A phenylalanine on one of the target's helices was the landmark of this site, with several nanobody side chains gathered around its ring. The target was a bacterial histidine kinase, or possibly one domain of it, and the site ran across its helices to an acidic loop. Every structure and outcome you'll meet here was predicted by computation, and none was tested in the lab.

Here is the target: MTQQYLVGELSLILGELQAVATNEAAVRDIARLRQEAETTPPAALSHVMKRAVELTNRVCSDTLERGDVATFAREVTICAELRELGVCAGLLEEDQTSDETGLS

And here is the starting nanobody: QVQLQESGGGLVQAGGSLRLSCAASGRADWIERWAWFRQTPGKEREFVAAIEPRGKTILYADSVKGRLTISRGNAKNTVSLQMNVLKPDDTAVYYCAAQRGDWRAYSQYWGQGTQVTVSS

Folding the sequences together gives this model.
């Protein structure tokens, strides 16, 4: 996975999150993180991923508190996309399975 | 890793009740929120209910409000779904989901599902 591809995919996922966020500060924080990701060197991308997870959790909690069922269901998908990208990029821990890790 | 196991499904007549349970095992030390989803063949999973760990925030789909109740279970790392006044439309596989909040181990976990069948 190239860094340019990783940053592009992350920006798309954060764009999806931004589109469903309703808290003004969260929307601004997501926009700032999208810009930061574009200029972040590879060694610091784990920090960007950490912040993306934190913002995603915050948006999900806000949505649940305001009772927005349809948005919460969409956010479950966004969470899964972020997880998948982070694992593929080596930025998040993998789930261990015997099949995936072989005989370890 | 977190493993989720649902129980309590089965066959029930319309108007009846069931209580589903879901237990998390393994590294279940930071569950931010729990949810129940359901799925019929050929459709995407449909949201049913969600609860955050303190039980302060609860959300239901409109189709189940007043009939289904999500709550924390009696045991640590469990969640329950009390299902009352069941309708044939509630027939589905019910999946428990849990979201870990730790950013390093950020993940959604899903159980294998439990079948609920409501006959007329």
């Amino acid at each position: 996975m190239t860094q340019q591809y990783l940053v592009g995919e992350l920006s798309l996922i954060l764009g999806e999150l931004q589109a469903v966020a309703t808290n003004e500060a969260a929307v601004r924080d997501i926009a700032r993180l999208r810009q930061e990701a574009e200029t972040t060197p590879p060694a610091a991308l784990s920090h960007v991923m950490k912040r993306a997870v934190e913002l995603t959790n915050r948006v999900c909690s806000d949505t649940l508190e305001r009772g927005d069922v349809a948005t919460f269901a969409r956010e479950v998908t966004i969470c899964a996309e972020l997880r998948e990208l982070g694992v593929c990029a080596g930025l998040l821990e993998e789930d261990q399975t015997s099949d995936e890790t072989g005989l370890s | 890793q977190v493993q989720l196991q649902e129980s309590g499904g089965g066959l029930v007549q319309a108007g009846g009740s069931l209580r589903l349970s879901c237990a998390a095992s393994g590294r279940a030390d930071w569950i931010e929120r729990w949810a129940w989803f359901r799925q019929t063949p050929g459709k995407e999973r449909e949201f049913v209910a969600a609860i955050e760990p303190r039980g302060k925030t609860i959300l239901y789909a409109d189709s189940v409000k007043g009939r289904l109740t999500i709550s924390r279970g009696n045991a640590k790392n469990t969640v329950s779904l009390q299902m009352n006044v069941l309708k044939p439309d509630d027939t589905a596989v019910y999946y428990c989901a849990a979201q870990r909040g730790d950013w390093r181990a950020y993940s959604q976990y899903w159980g294998q599902g439990t079948q609920v069948t409501v006959s007329s």

Residues are numbered sequentially along each chain, with no antibody scheme. That phenylalanine was the target's Phe72, which formed a hydrophobic patch with Leu64, Val69 and Val76. The binder covered it mainly with its framework and the loops CDR1 and CDR2, while CDR3 reached across the target's Val53 and Arg83 to Glu93 and Asp95. Each variant made one swap in the running best, which at first was this starting design.

## Variant 1: L59Y

Applied to the starting design, L59Y in CDR2 was predicted to strongly disfavor binding. The binder's Leu59 had nestled against the target's Leu64, Gly67, Val69 and Phe72. With tyrosine there, the nanobody could not be placed reliably. A longer, rigid side chain with a polar tip may have been too much for that patch.

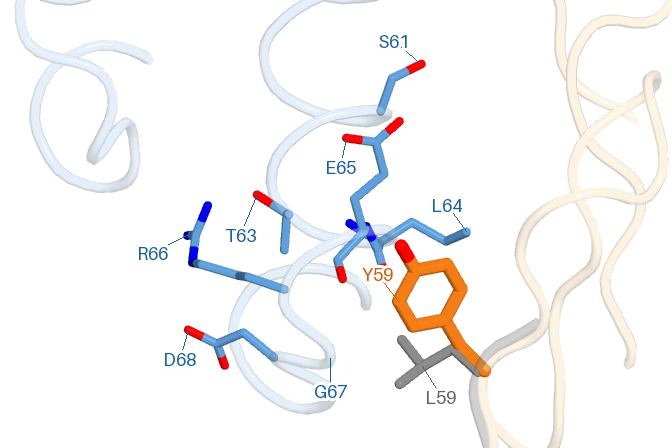
L59Y is laid onto the earlier pose, with the old side chain gray, the new one orange, and target residues including Leu64 and Gly67 blue. These views use one predicted model apiece and draw its polar contacts as dashes; the text counts only contacts that most of the models share.

## Variant 2: W103D

Predicted affinity for W103D, in CDR3, was severely compromised. The tryptophan had lain across the target's Ser46, Lys50, Val53 and Leu92, and the variant gave no trustworthy complex. Aspartate could in principle pair with that lysine, but it is small and costly to bury, so it probably could not replace a broad ring.

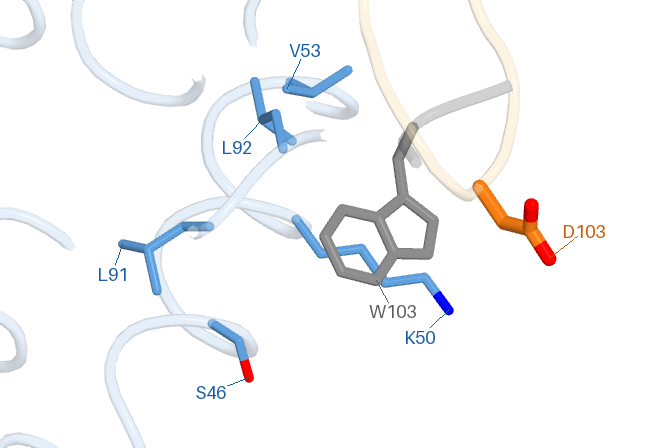
W103D is shown with the target's Ser46, Lys50, Val53 and Leu92.

## Variant 3: S107Y

S107Y, also in CDR3, yielded a binder expected to grip the target far less firmly than the running best. The small serine had rested against the target's Arg83. Tyrosine can stack on arginine, but here no dependable binding arrangement emerged, perhaps because the ring lacked room.

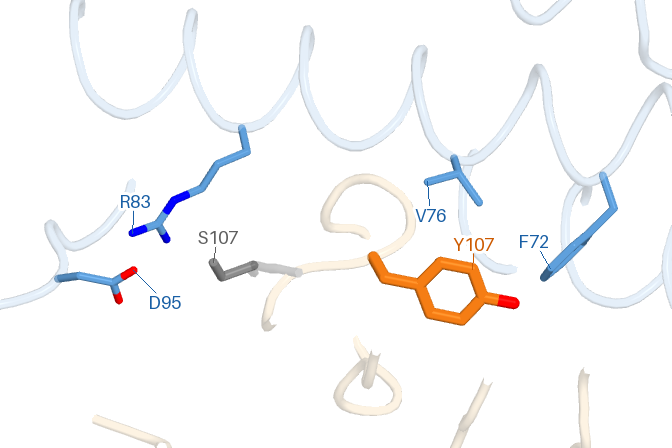
S107Y is overlaid on the earlier pose, with the target's Phe72, Val76, Arg83 and Asp95.

## Variant 4: W103E

For the W103E variant, the modelled interface bound much worse. Glutamate reaches farther than aspartate, yet the binder's placement was again uncertain. Extra reach toward the target's Lys50 apparently did not make up for taking the ring off Val53 and Leu92.

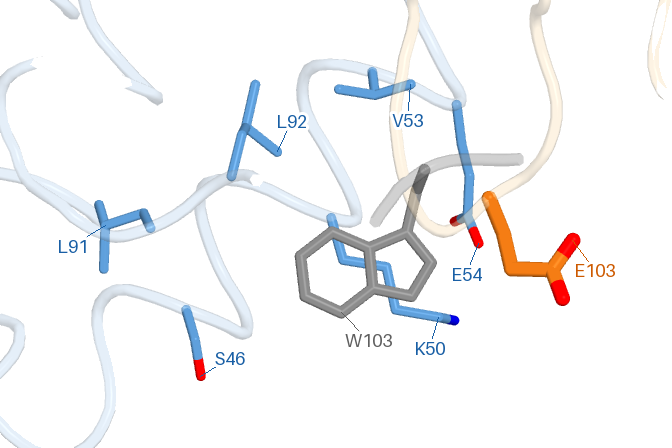
W103E is superimposed on the earlier pose, near the target's Lys50, Val53, Glu54 and Leu92.

## Variant 5: K56G

Applied to the running best, K56G in CDR2 strongly favored predicted binding, and it was carried forward. Neither the lysine nor the glycine kept a lasting contact with the target. Over in CDR3, the backbone of Gly101 gained a hydrogen bond to the target's Asn57, while Tyr106 lost touch with the target's Leu92.

Those shifts don't readily explain so large a gain. Glycine may have let the loop bend more comfortably, or shedding a positive charge may have helped.

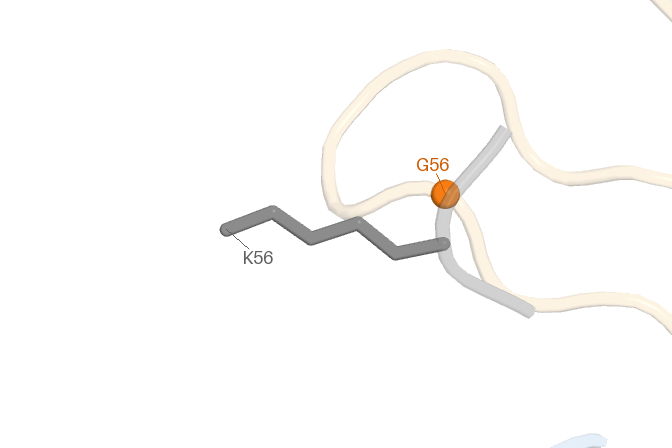
K56G is shown with no target residue close enough to be drawn.

## Variant 6: Y106L

With Y106L in CDR3, computed affinity fell steeply. The tyrosine had pressed against the target's Val53, Cys79 and Arg83, and its backbone had hydrogen-bonded to that arginine. The leucine variant found no convincing position on the target, which suggested that being hydrophobic was not enough here.

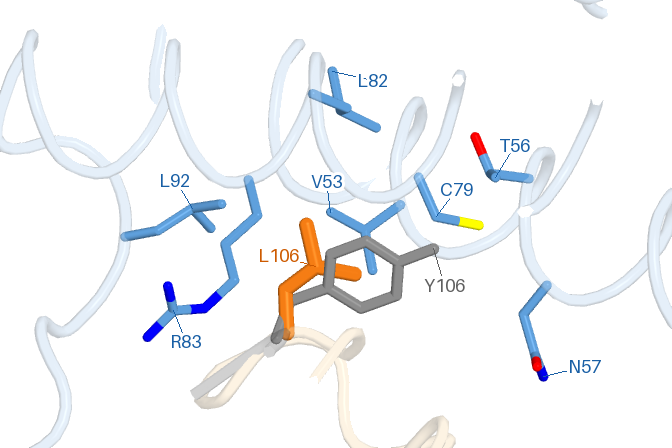
Y106L is shown among the target's Val53, Cys79, Leu82 and Arg83.

## Variant 7: S107N

S107N yielded a binder predicted to grip the target more firmly, and it became the running best. By this point the serine both touched and hydrogen-bonded to the target's Arg83. Asparagine kept those contacts and added a hydrogen bond to the target's Asp95.

An amide can accept a hydrogen bond from arginine while donating to aspartate. That plausibly suited this spot, and it came without the bulk of the tyrosine tried earlier.

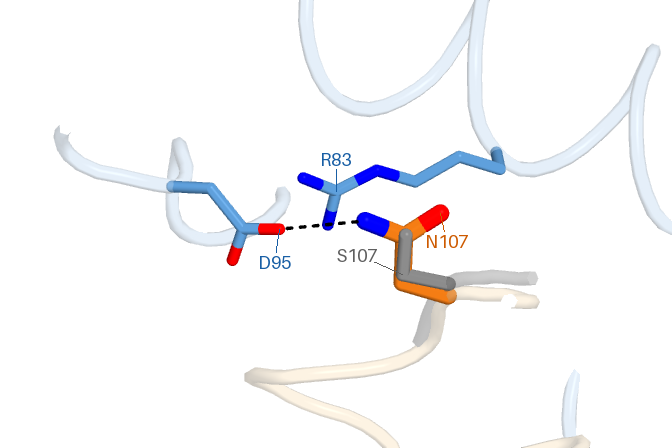
S107N is shown with the target's Arg83 and Asp95.

## Variant 8: Q99S

For the Q99S variant, the interface was computed to bind far worse. This CDR3 glutamine had only grazed the target's Cys79, yet with serine the complex could not be modelled with confidence. So faint a contact doesn't account for the loss. The glutamine may have helped support the shape of its own loop.

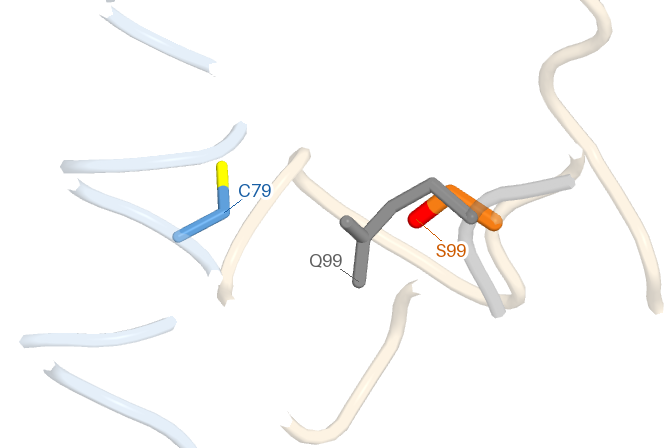
Q99S is laid onto the earlier pose beside the target's Cys79.

## Variant 9: Y106L

Applied to a running best that now carried Asn107, Y106L heavily disfavored predicted binding. This time there were contacts to inspect: leucine touched the target's Val53, Cys79, Leu82 and Arg83, but its backbone made no hydrogen bond to Arg83.

Elsewhere, the binder's Trp110 picked up the target's Val76, while its Arg33, Glu52 and Thr57 lost packing against the target's Cys60, Ser61 and Glu65, respectively. Trading a flat ring for a branched chain may have changed how the whole nanobody sat.

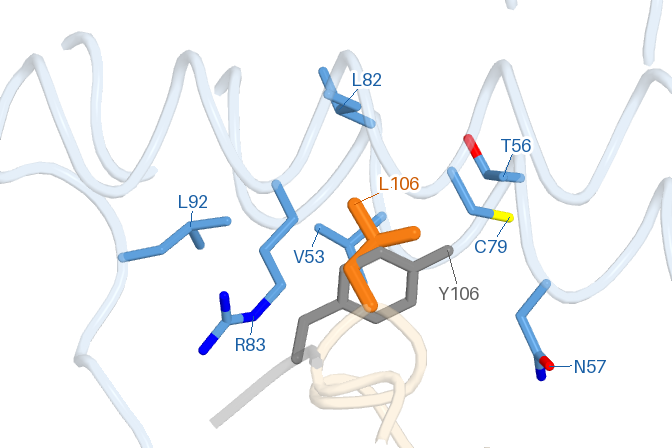
Y106L appears with target residues including Val53, Cys79, Leu82 and Arg83.

## Variant 10: Y109Q

Expected affinity for Y109Q, in CDR3, was badly compromised. Tyrosine had leaned on the target's Asp95 and hydrogen-bonded to it, whereas glutamine kept the touch without the bond. The binder also lost hydrogen bonds from its Gln1 backbone to Asp95 and from its Asn107 to Arg83, along with the packing of its Arg104 against Glu93.

New hydrogen bonds from the binder's Arg33 to the target's Asn57 and Ser61 did not compensate. The stiff ring probably helped organize this edge of the interface in a way that flexible glutamine could not.

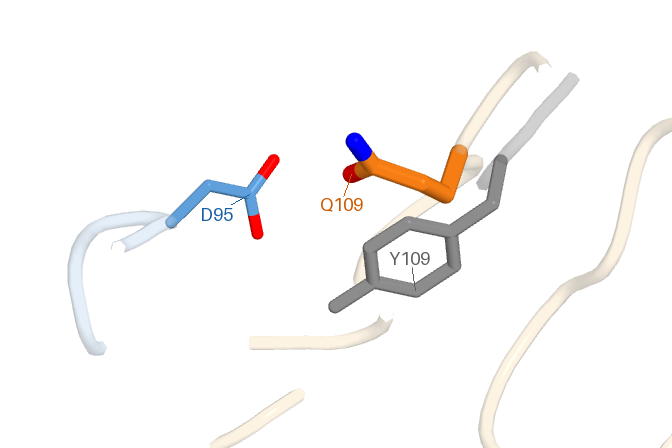
Y109Q is shown next to the target's Asp95.

## Variant 11: E32I

E32I, in CDR1, gave a binder modelled to hold the target more firmly, and it joined K56G and S107N in the running best. Glutamate had merely brushed the target's Asn57 and Ser61. Isoleucine settled against Asn57, and the binder's Gln99 now made fuller contact with the target's Cys79. The likely benefit was exchanging a charge with no partner on the target for a side chain that could pack.

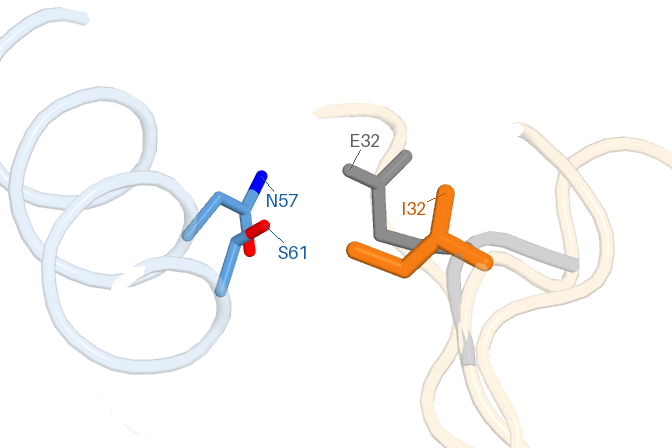
E32I is shown with the target's Asn57 and Ser61.

## Variant 12: L59E

For the L59E variant, the predicted interface bound much worse. Leucine had been covering the target's Leu64, Gly67 and Val69, and glutamate left the docking unresolved. A charge is expensive to bury against such a surface. Taken with the tyrosine result, this pointed to a preference for a compact, nonpolar side chain.

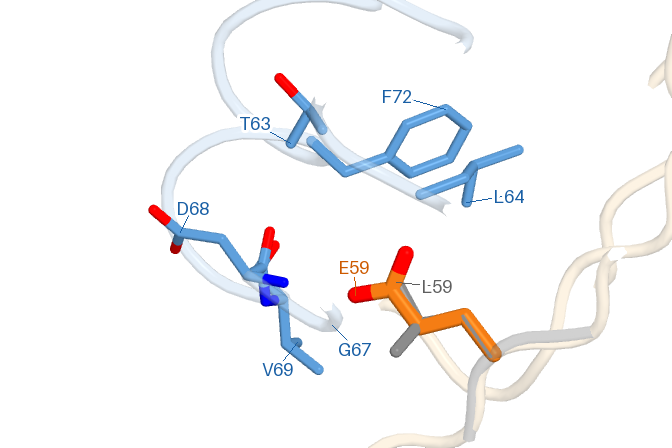
L59E is overlaid on the earlier pose, near the target's Leu64, Gly67, Asp68, Val69 and Phe72.

## Variant 13: W103D

Applied to the updated running best, W103D was computed to sharply disfavor binding. Tryptophan had spanned the target's Ser46, Met49, Lys50, Val53 and Leu92. Aspartate touched only Lys50, and formed no salt bridge with it.

The binder's Arg33 gained a hydrogen bond to the target's Ser61, but its Arg27 lost a salt bridge to Glu93, its Gln99 came off Cys79, and its Gly101 lost the bond to Asn57. The ring seemed to act as an anchor for contacts well beyond its own.

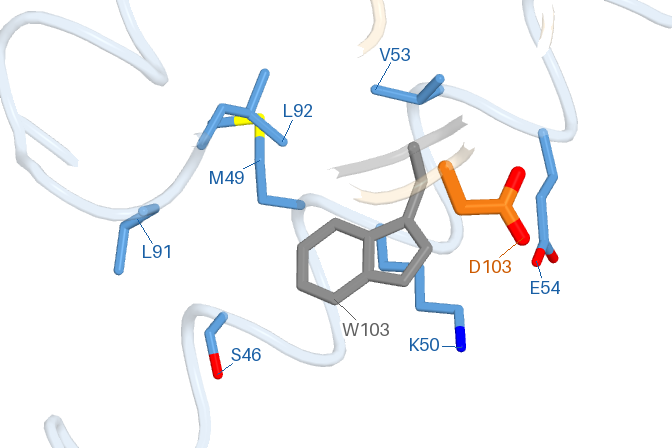
W103D appears with the target's Ser46, Met49, Lys50, Val53 and Leu92.

## Variant 14: Y106L

Predicted affinity for Y106L, now alongside Ile32, was greatly reduced. Tyrosine had still been seated on the target's Val53, Cys79 and Arg83, and leucine produced no credible bound structure. Gains elsewhere had evidently not made the ring dispensable.

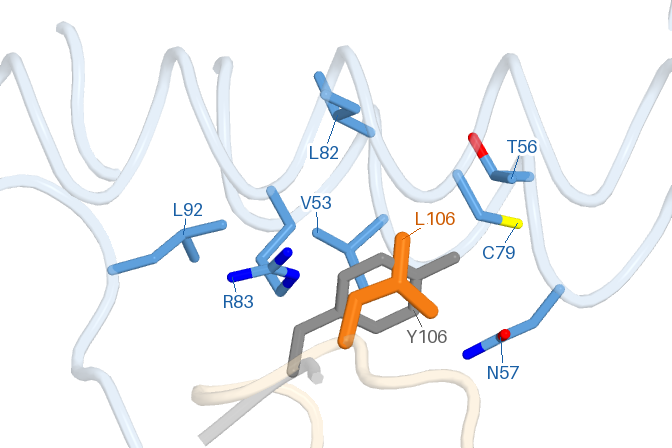
Y106L is drawn with the target's Val53, Cys79, Arg83 and their neighbours.

## Variant 15: N107Y

N107Y yielded a binder expected to hold on far more weakly than the running best. Asparagine had linked the target's Arg83 and Asp95 through hydrogen bonds, and with tyrosine the binding geometry was left in doubt. Tyrosine had now fared poorly in place of both serine and asparagine, consistent with a tight, polar niche.

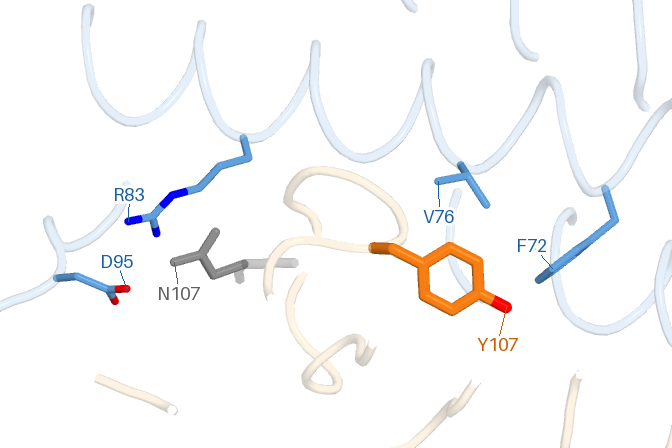
N107Y is superimposed on the earlier pose, with target residues including Arg83 and Asp95.

## Variant 16: L59Y

For L59Y in this later background, the interface was modelled to bind far worse. Where leucine had fitted against the target's Leu64, Gly67 and Val69, tyrosine again gave no reliable placement. The repeat suggested a local mismatch that the retained swaps did not relieve.

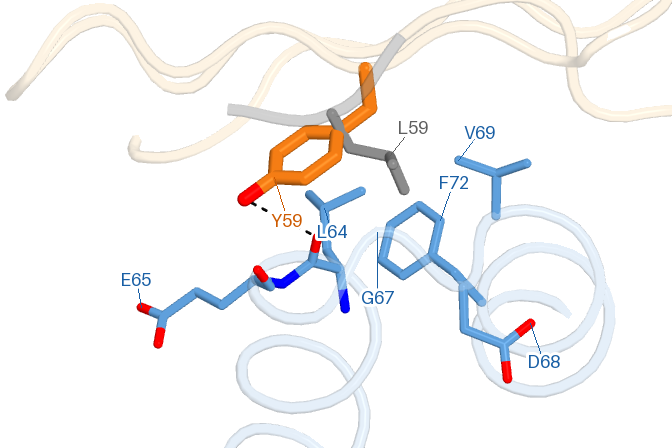
L59Y is shown with the target's Leu64, Gly67, Val69 and Phe72.

## Variant 17: Y106M

Applied to the running best, Y106M strongly disfavored predicted binding. Methionine kept contact with the target's Val53 and Cys79 and reached Thr56, but gave up both the packing and the backbone hydrogen bond with Arg83. The binder's Gln99 also left Cys79, and its Gly101 and Gln108 lost their hydrogen bonds to the target's Asn57 and Val76.

Both methionine and leucine could therefore touch this surface, but neither preserved the bond to Arg83. Tyrosine's shape may have been what held the CDR3 backbone in position.

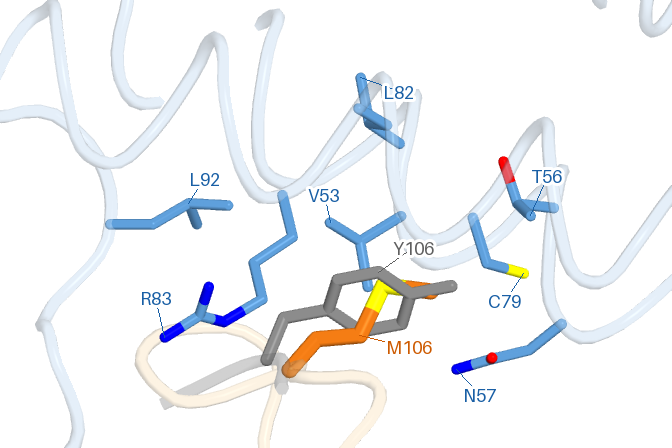
Y106M is shown with the target's Val53, Thr56, Cys79 and Arg83.

## The overall best

The best design was variant 11, which carried E32I, K56G and S107N. It was predicted to bind far better than the start, and its interface was modelled with confidence.

Here is its sequence: QVQLQESGGGLVQAGGSLRLSCAASGRADWIIRWAWFRQTPGKEREFVAAIEPRGGTILYADSVKGRLTISRGNAKNTVSLQMNVLKPDDTAVYYCAAQRGDWRAYNQYWGQGTQVTVSS

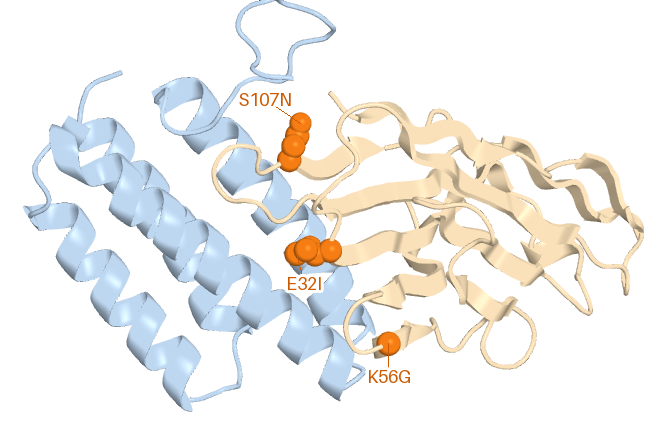
The whole final complex is shown with the target pale blue, the binder pale orange, and the side chains changed by E32I, K56G and S107N as orange spheres.

So what did this target want from a binder? The predictions favored large aromatic side chains in CDR3: Trp103 over the target's Met49, Lys50, Val53 and Leu92, Tyr106 against its Val53, Cys79 and Arg83, and Tyr109 hydrogen-bonded to its Asp95. On the hydrophobic patch they favored a compact, nonpolar leucine at binder position 59. The binder's Phe37, Phe47 and Ala50 also covered that patch, though no swap tested them.

Around those anchors, the predictions preferred a small amide at binder position 107 to link the target's Arg83 and Asp95, and isoleucine over glutamate at 32. They also favored glycine at 56 and glutamine at 99, possibly for the sake of loop shape. The things to avoid, on this computed evidence, were acidic side chains at 59 or 103, tyrosine at 59 or 107, shortening Gln99 to serine, and giving up the rings at 106 or 109 for flexible chains.